A tyrosine sits partway along one helix of the target, with isoleucines, lysines and arginines nearby and acidic loops farther off. The target is a co-chaperone DjlA N-terminal domain-containing protein from Fulvivirga, possibly a single domain of it, and the binder is a 75-residue helical minibinder. All structures and binding outcomes here come from computation, not experiment.

The target sequence: MALSHEEKLSHLLDLMNLAKADEQISKIETIYILKVAERLGIDQLELARLEALGIEKRSIPKAEHHIIPLFHRSLILMGIDTRINDEEIGFCKNLGLQMGLNLYAINDIIQLALNGYEFMDPQQINDIFKKYYN

The starting binder: SEEKERNEKLARIMKKAIKQFEKREASLDPYSKRLYRKLKYFVRRIENGEKITEKEREEIKELILSSNEAILDNQ

Here is the predicted structure of the unmutated complex.
Amino acid sequence: MALSHEEKLSHLLDLMNLAKADEQISKIETIYILKVAERLGIDQLELARLEALGIEKRSIPKAEHHIIPLFHRSLILMGIDTRINDEEIGFCKNLGLQMGLNLYAINDIIQLALNGYEFMDPQQINDIFKKYYN
Amino acid sequence: SEEKERNEKLARIMKKAIKQFEKREASLDPYSKRLYRKLKYFVRRIENGEKITEKEREEIKELILSSNEAILDNQ
């Protein structure tokens, strides 16, 4: 993915905030965020600074093909411990809306996750967004 | 049992990742091929009713996460 440095940091901070939404971050959530950071080229020292200091200006990519993978990671994190709560659902909806995603697509994807959604199938997510093209 | 149900859920998730890797089987890099083999190994063990330790369950969760990132890369 061709994200700017600021977009990468914004995404990682969004994931951290999702993981802390109503309770302390779990070990598996920490591991996932570390894997995403590694993929984005953000080392652990930089990630620790991000967690401690935040960022001044949040940066979200404009192109849908950059946004959809970011939203997908949020869904993975939400469902990683098999129980999805209202605070996580609300946080993910807000992230999708802030990214400019179609509200009906967001609602369909959230309903899929609530009904035992397979979080690892990006084709399903892309197909849902295609439903609302045109 | 609760543990059996959790293991069966993990197996279903892994099978979906396996299917995604199989769509791109000819173009999988060596890392993705290793993930694919590990997924198949654990699915076989769960389907055979073998005991999955808590350490192995943590390994499976990490394997699923790594597989998802590899699948996202190949979009």
């Amino acid at each position: 993915m061709a994200l700017s440095h600021e977009e990468k940091l914004s995404h990682l901070l969004d994931l951290m905030n999702l993981a802390k939404a109503d309770e302390q971050i779990s070990k598996i959530e920490t591991i996932y965020i570390l894997k995403v950071a590694e993929r984005l080229g953000i080392d652990q020292l930089e990630l620790a600074r991000l967690e401690a200091l935040g960022i001044e200006k949040r940066s979200i990519p404009k192109a849908e093909h950059h946004i959809i993978p970011l939203f997908h990671r949020s869904l993975i994190l939400m469902g990683i411990d098999t129980r999805i709560n209202d605070e996580e659902i609300g946080f993910c909806k807000n992230l999708g809306l802030q990214m400019g995603l179609n509200l009906y697509a967001i609602n369909d994807i959230i309903q899929l996750a609530l009904n035992g959604y397979e979080f690892m199938d990006p084709q399903q997510i892309n197909d849902i967004f295609k439903k609302y093209y045109n | 049992s609760e543990e059996k149900e959790r293991n069966e859920k993990l197996a279903r998730i892994m099978k979906k990742a396996i299917k995604q890797f199989e769509k791109r089987e000819a173009s999988l890099d060596p890392y993705s091929k290793r993930l694919y083999r590990k997924l198949k190994y654990f699915v076989r063990r769960i389907e055979n009713g073998e005991k999955i330790t808590e350490k192995e369950r943590e390994e499976i969760k990490e394997l699923i996460l790594s597989s998802n990132e590899a699948i996202l890369d190949n979009q």

In the starting model, the binder's helix 3 makes most of the contacts, lying across that tyrosine, the target's Y32. Each round substitutes binder residues in the running best, which is initially this design.

Does K61R help or hurt? Neither, by prediction. The binder's K61, on helix 3, packs on the target's I28, while arginine only grazes it. The binder's A17 picks up the target's F119, but the positive-for-positive swap brings no net benefit and is not kept.

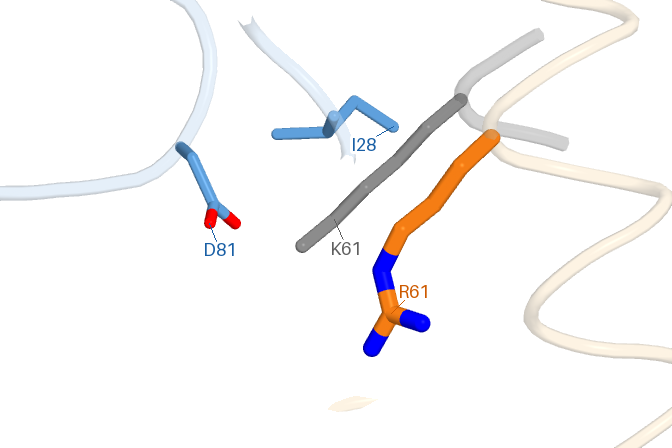
K61R beside the target's I28 and D81, with the old side chain gray, the new one orange and target residues blue. Here and below, any dashes link polar atoms that lie close in one sampled model; the text follows the consensus of the predictions, so the two can differ.

Does K16R+L65A leave binding intact? Yes, and it is predicted to improve it. On helix 1, K16 hardly reaches the target's E118; arginine packs against it, forms a salt bridge, and hydrogen-bonds to the backbone of the target's G79. On helix 3, L65 lies on the target's I28, Y32 and I80, whereas alanine meets I31, Y32 and K35 in a shifted pose. Helix 1 also gains packing on the target's D81, T82 and M120, though the binder's Q20 loses its hydrogen bond to D121. Arginine's reach and alanine's smallness may both matter, and the credit cannot be divided. The pair enters the running best.

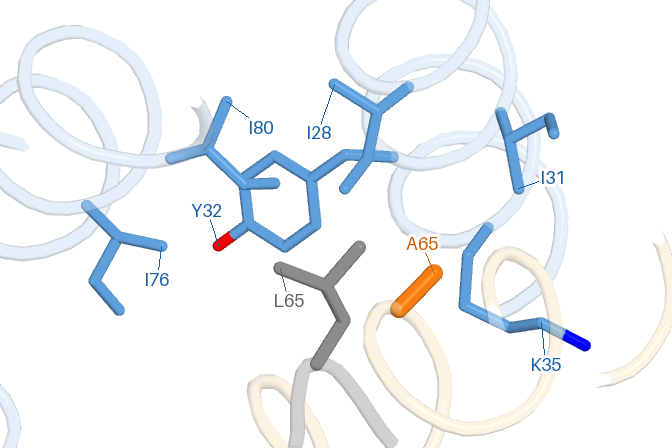
L65A with the target's I28, I31, Y32, K35, I76 and I80.

Would the E69S variant bind less well than the running best? Yes, less well, the model predicts. E69, on helix 3, hydrogen-bonds to the target's Y32, packs on Y32, K35 and R73, and forms a salt bridge with R73. With serine, the binder finds no reliable placement. A short, uncharged side chain probably cannot replace those links, and glutamate stays.

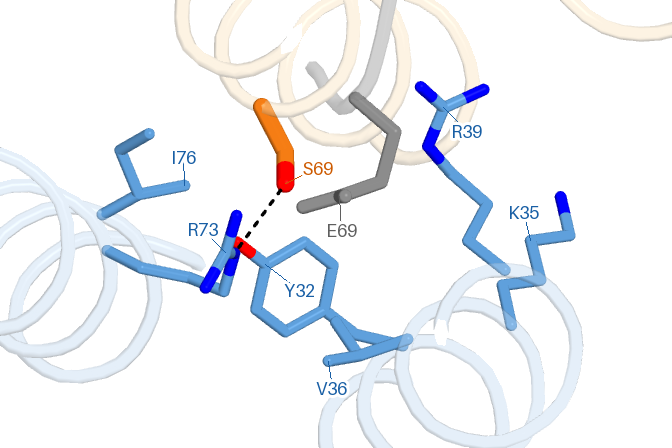
E69S with the target's Y32, K35, R39 and R73.

What outcome is expected of K23H? Binding is likely comparable to the running best. On helix 1, lysine's salt bridge to the target's D121 gives way to histidine packing on F119. The binder's R16 and R24 also lose salt bridges, while its K19 gains one with the target's E118. These exchanges seem to balance, and the substitution is dropped.

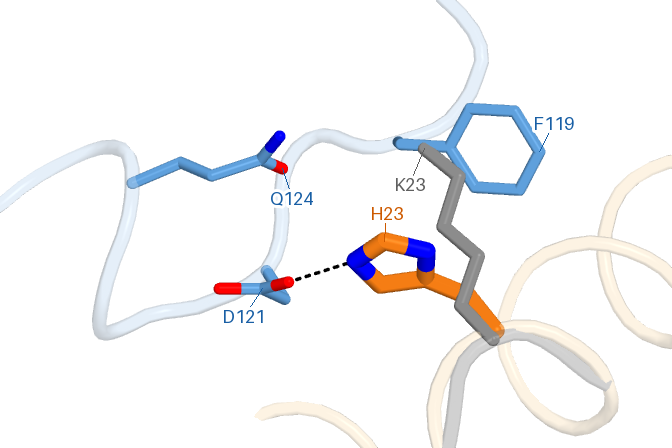
K23H near the target's F119, D121 and Q124, with the old binder laid onto the new pose.

Following Q20V, how does the binder compare? It is predicted to bind comparably. Glutamine, on helix 1, rests on the target's M120 and D121, and valine on F119 and D121. The binder's R16 moves its packing from the target's E118 to Y117 and F119. This position apparently accepts polar or hydrophobic side chains, and Q20 remains.

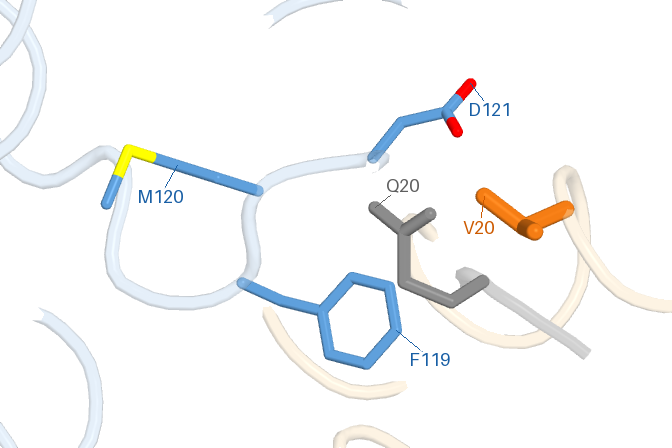
Q20V with the target's F119, M120 and D121.

Does K61R, now made alongside R16 and A65, help or hurt? It helps, by a large predicted margin. Here lysine packs only on the target's I31, while arginine spreads over K27, I28 and I31. That brings it close to the like charge of K27, but the binder's E54 takes over from E58 in a salt bridge to that lysine, perhaps easing the repulsion. The gain comes despite R16 losing its bridge to the target's E118. Since this substitution was neutral earlier, the shifted pose may be what lets the longer side chain lie across the isoleucines. R61 joins the running best.

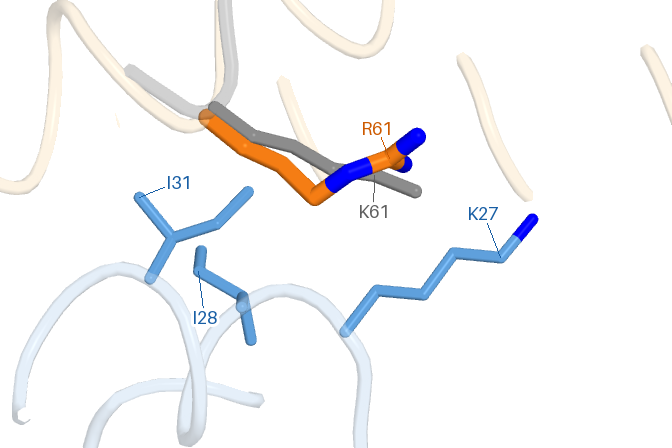
K61R with the target's K27, I28 and I31.

Does E54D+A65G leave binding intact? Yes, essentially untouched in the prediction. Both lie on helix 3. The shorter aspartate loses the salt bridge to the target's K27, and glycine only brushes Y32 and K35, where alanine packed on both and on I31. A new bridge from the binder's E62 to the target's K35 may compensate. Neither original side chain looks indispensable, though both are retained.

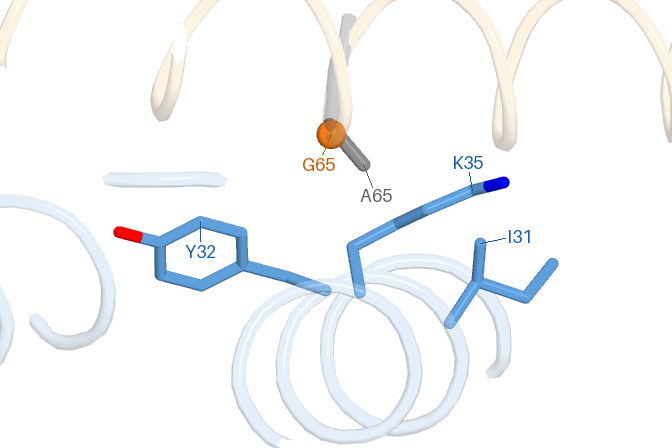
A65G with the target's I31, Y32 and K35.

Would the I64V+E69A variant bind less well? Yes, the prediction is weaker binding. On helix 3, valine all but loses isoleucine's contact with the target's I28. Alanine still packs on the target's Y32, and meets K35, but gives up glutamate's hydrogen bond to Y32 and salt bridges to R39 and R73. Given the serine result, the missing carboxylate is the likelier cause, although I64V may contribute. Neither is kept.

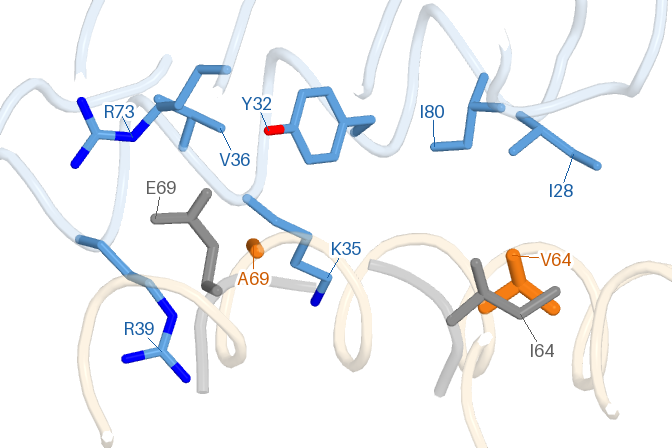
E69A and I64V with the target's I28, Y32, K35, R39 and R73.

What should we expect from K51E? Likely comparable binding. Position 51 lies in a binder loop, and neither lysine nor glutamate holds any lasting contact with the target. A few helix 1 contacts reshuffle, but reversing a charge away from the interface seems to matter little. The running best is unchanged.

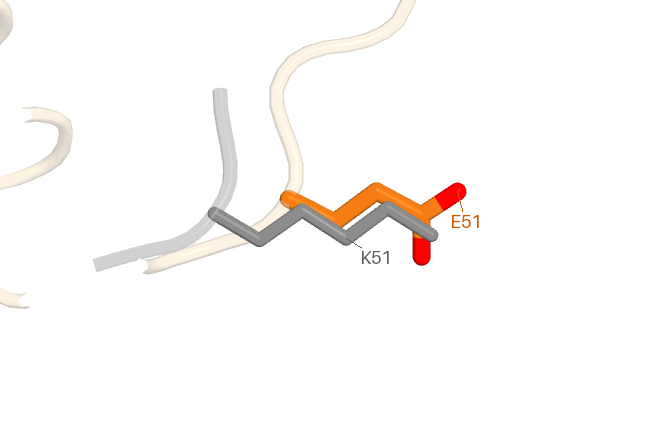
K51E, with no target residue close enough to be drawn.

After A17V, how does the binder compare? Its computed binding is about the same. Alanine, on helix 1, just skims the target's M120, and valine makes no persistent contact at all. The added hydrophobic bulk finds no partner, and A17 stays.

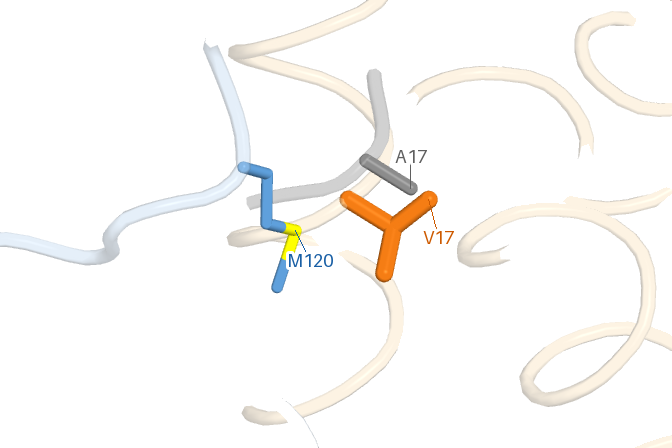
A17V near the target's M120.

Does E69L help or hurt? It hurts badly, by prediction. Leucine packs widely, on the target's Y32, K35, V36, R39 and R73, but cannot form glutamate's hydrogen bond or salt bridges. The pose shifts, and the binder's K9 and I13 let go of the target's D81. Touching more residues seems a poor exchange for pairing with the arginines, so leucine is discarded.

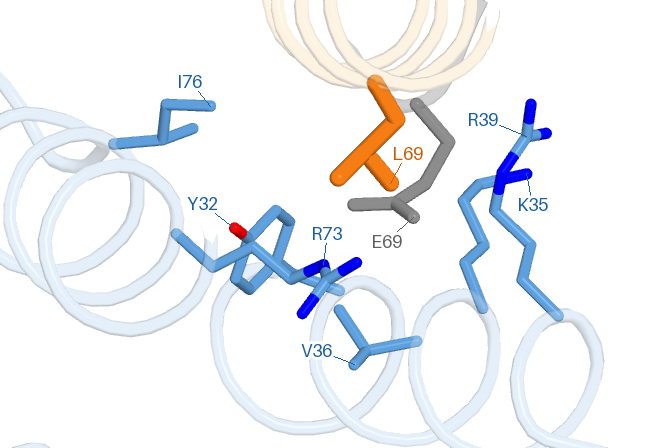
E69L with the target's Y32, K35, V36, R39 and R73.

Does E69M leave binding intact? No, it severely impairs predicted binding, and the model settles on no dependable pose. Methionine is long and flexible like glutamate, but offers the target's Y32, R39 and R73 no carboxylate. Reach alone appears insufficient, and E69 remains.

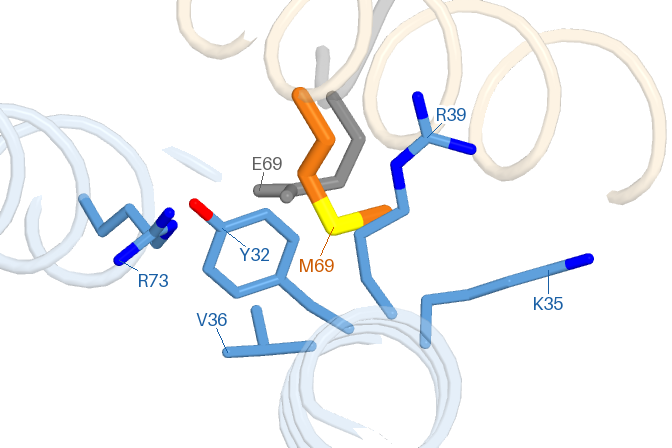
E69M with the target's Y32, K35, V36, R39 and R73.

Would the N68I variant bind less well? No, it is predicted to bind better. Asparagine, on helix 3, packs on the target's I76 and M120. Isoleucine contacts Y32, I76, I80 and F119, a cluster of aromatic and aliphatic side chains that plausibly suits it better than a polar amide. Elsewhere, the binder's K9 gains a salt bridge to the target's D81, while I13 loses packing on D81 and T82. I68 is carried into the running best.

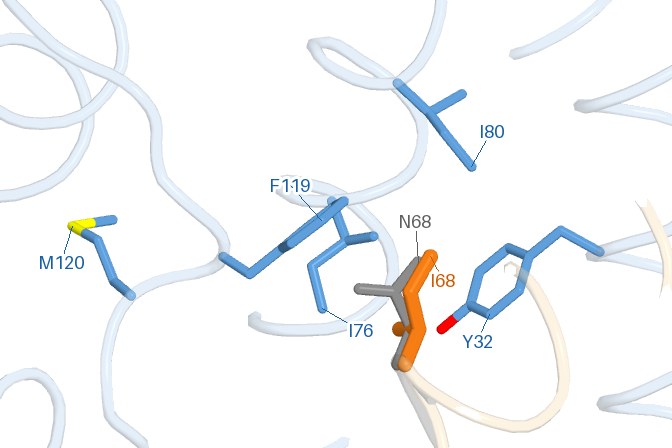
N68I with the target's Y32, I76, I80, F119 and M120.

What is the expected outcome of E69I? Binding is likely much impaired. Isoleucine touches only the target's V36, forfeiting the hydrogen bond to Y32 and the bridges to R39 and R73. The residue type that suits position 68 seems out of place one step along, where the partners are polar and charged. It is not kept.

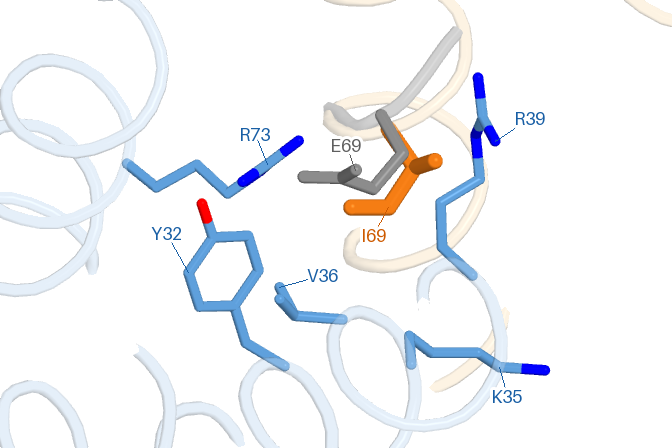
E69I with the target's Y32, K35, V36, R39 and R73.

Following K19R+E69I, how does the binder compare? It binds far worse in the prediction. Arginine, on helix 1, preserves lysine's salt bridge to the target's E118. Isoleucine this time packs on the target's Y32, K35 and R39, still without the polar links. E69I alone caused a large drop, so it probably accounts for this one, and the pair is set aside.

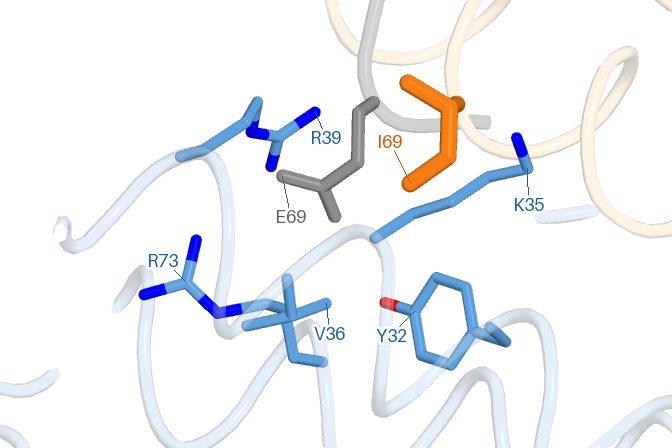
E69I with the target's Y32, K35, V36, R39 and R73.

Does R57Y+L72F help or hurt? It hurts, and the predicted loss is large. Both are on helix 3, where position 57 has no stable target contact before or after. L72 rests on the target's H72 and I76; phenylalanine leaves I76 and meets P69, H72 and R73. The ring may be too bulky here, but the binder's E54 also loses its bridge to the target's K27, and R57Y cannot be excluded as a cause. Both are dropped.

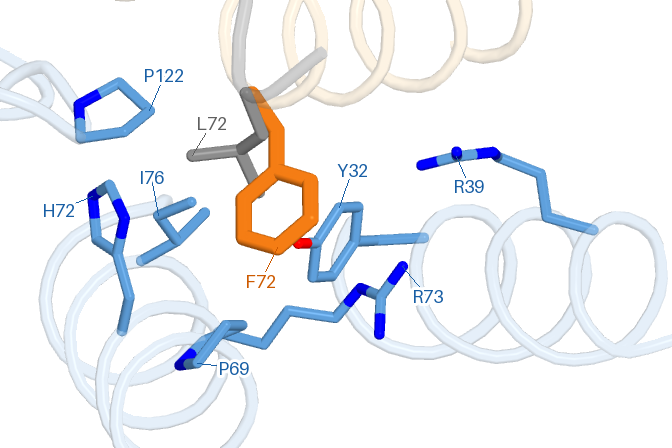
L72F with the target's P69, H72, R73 and I76.

Does E69L leave binding intact with I68 in place? No, predicted binding is again greatly impaired. Leucine packs on the target's Y32, K35, V36 and R39, and a backbone hydrogen bond to R39 appears. Yet the salt bridges and the hydrogen bond to Y32 are gone, and the binder's I68 slips off Y32. A hydrophobic neighbor evidently does not make up for the lost charge, so glutamate stays.

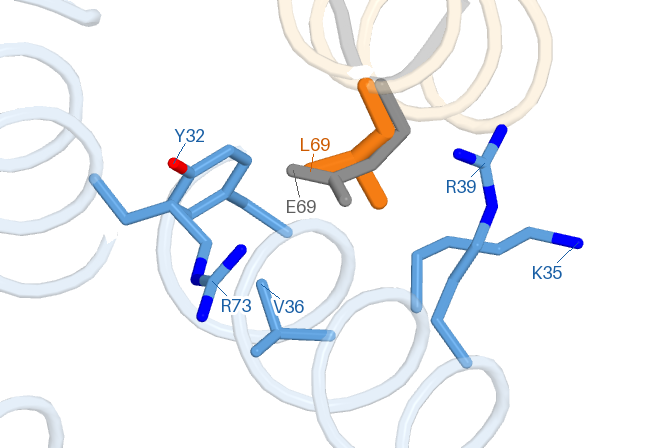
E69L with the target's Y32, K35, V36, R39 and R73.

Would the R61Q+I68K variant bind less well? Yes, far less well, by prediction. Glutamine only grazes the target's I28, where arginine covered K27, I28 and I31. Lysine keeps the target's I76 and F119 but loses Y32 and I80, and brings a charge to a hydrophobic patch. The pose shifts, and the binder's R16 loses its hydrogen bond to the target's G79. Either substitution could be responsible, and neither is kept.

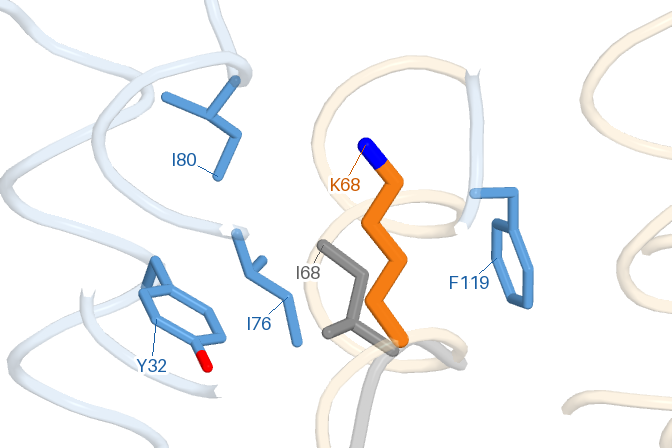
I68K with the target's Y32, I76, I80 and F119.

What do we expect of K19R alone? Likely comparable binding. Either basic side chain forms the salt bridge to the target's E118, which supports blaming E69I for the earlier pair's decline. K19 is retained.

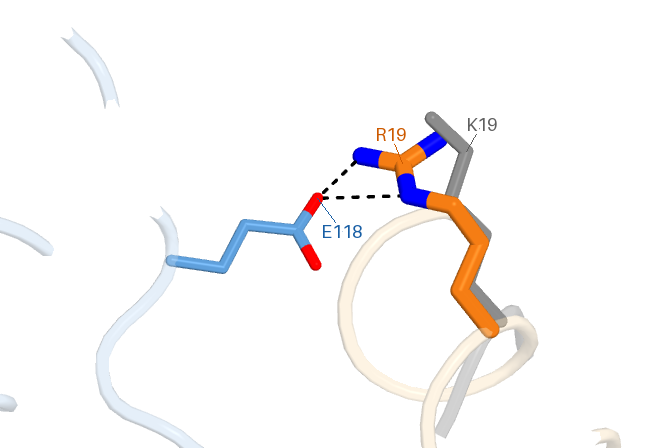
K19R with the target's E118.

The best design overall carries K16R+K61R+L65A+N68I. It is predicted to bind far better than the start, with a confidently modelled interface.

Its sequence: SEEKERNEKLARIMKRAIKQFEKREASLDPYSKRLYRKLKYFVRRIENGEKITEKEREEIRELIASSIEAILDNQ

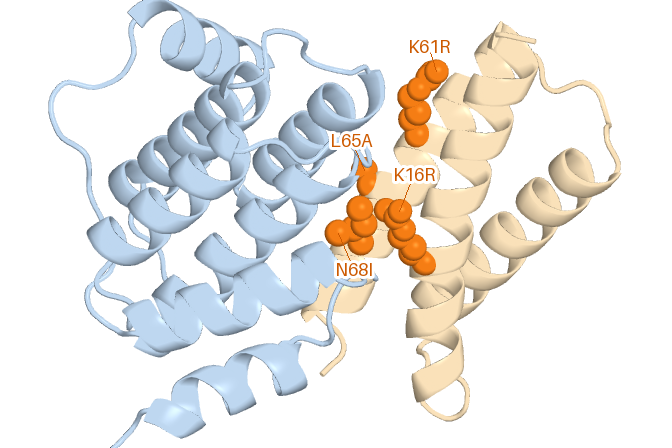
The whole final complex, with the target pale blue, the binder pale orange and side chains that differ from the start as orange spheres.

So what does this target want from a binder? The predictions favor, above all, glutamate at binder position 69, hydrogen-bonded to the target's Y32 and paired with R39 and R73. Beside it they favor isoleucine at 68, against the target's Y32, I76, I80 and F119, and arginine at 61, across I28 and I31. That arginine helps only once R16 and a small residue at 65 are present, two changes whose benefit is seen only together. On helix 1, R16 reaches the target's G79 backbone, while K9, K19 and R24 pair with the target's D81, E118 and D121.

Binder positions 17, 19, 20, 23 and 51 tolerate the substitutions tried. The predictions argue most firmly against an uncharged residue at 69, whether small or well packed. More tentatively, since each comes from a paired substitution, they disfavor lysine at 68, glutamine at 61 and an aromatic ring at 72.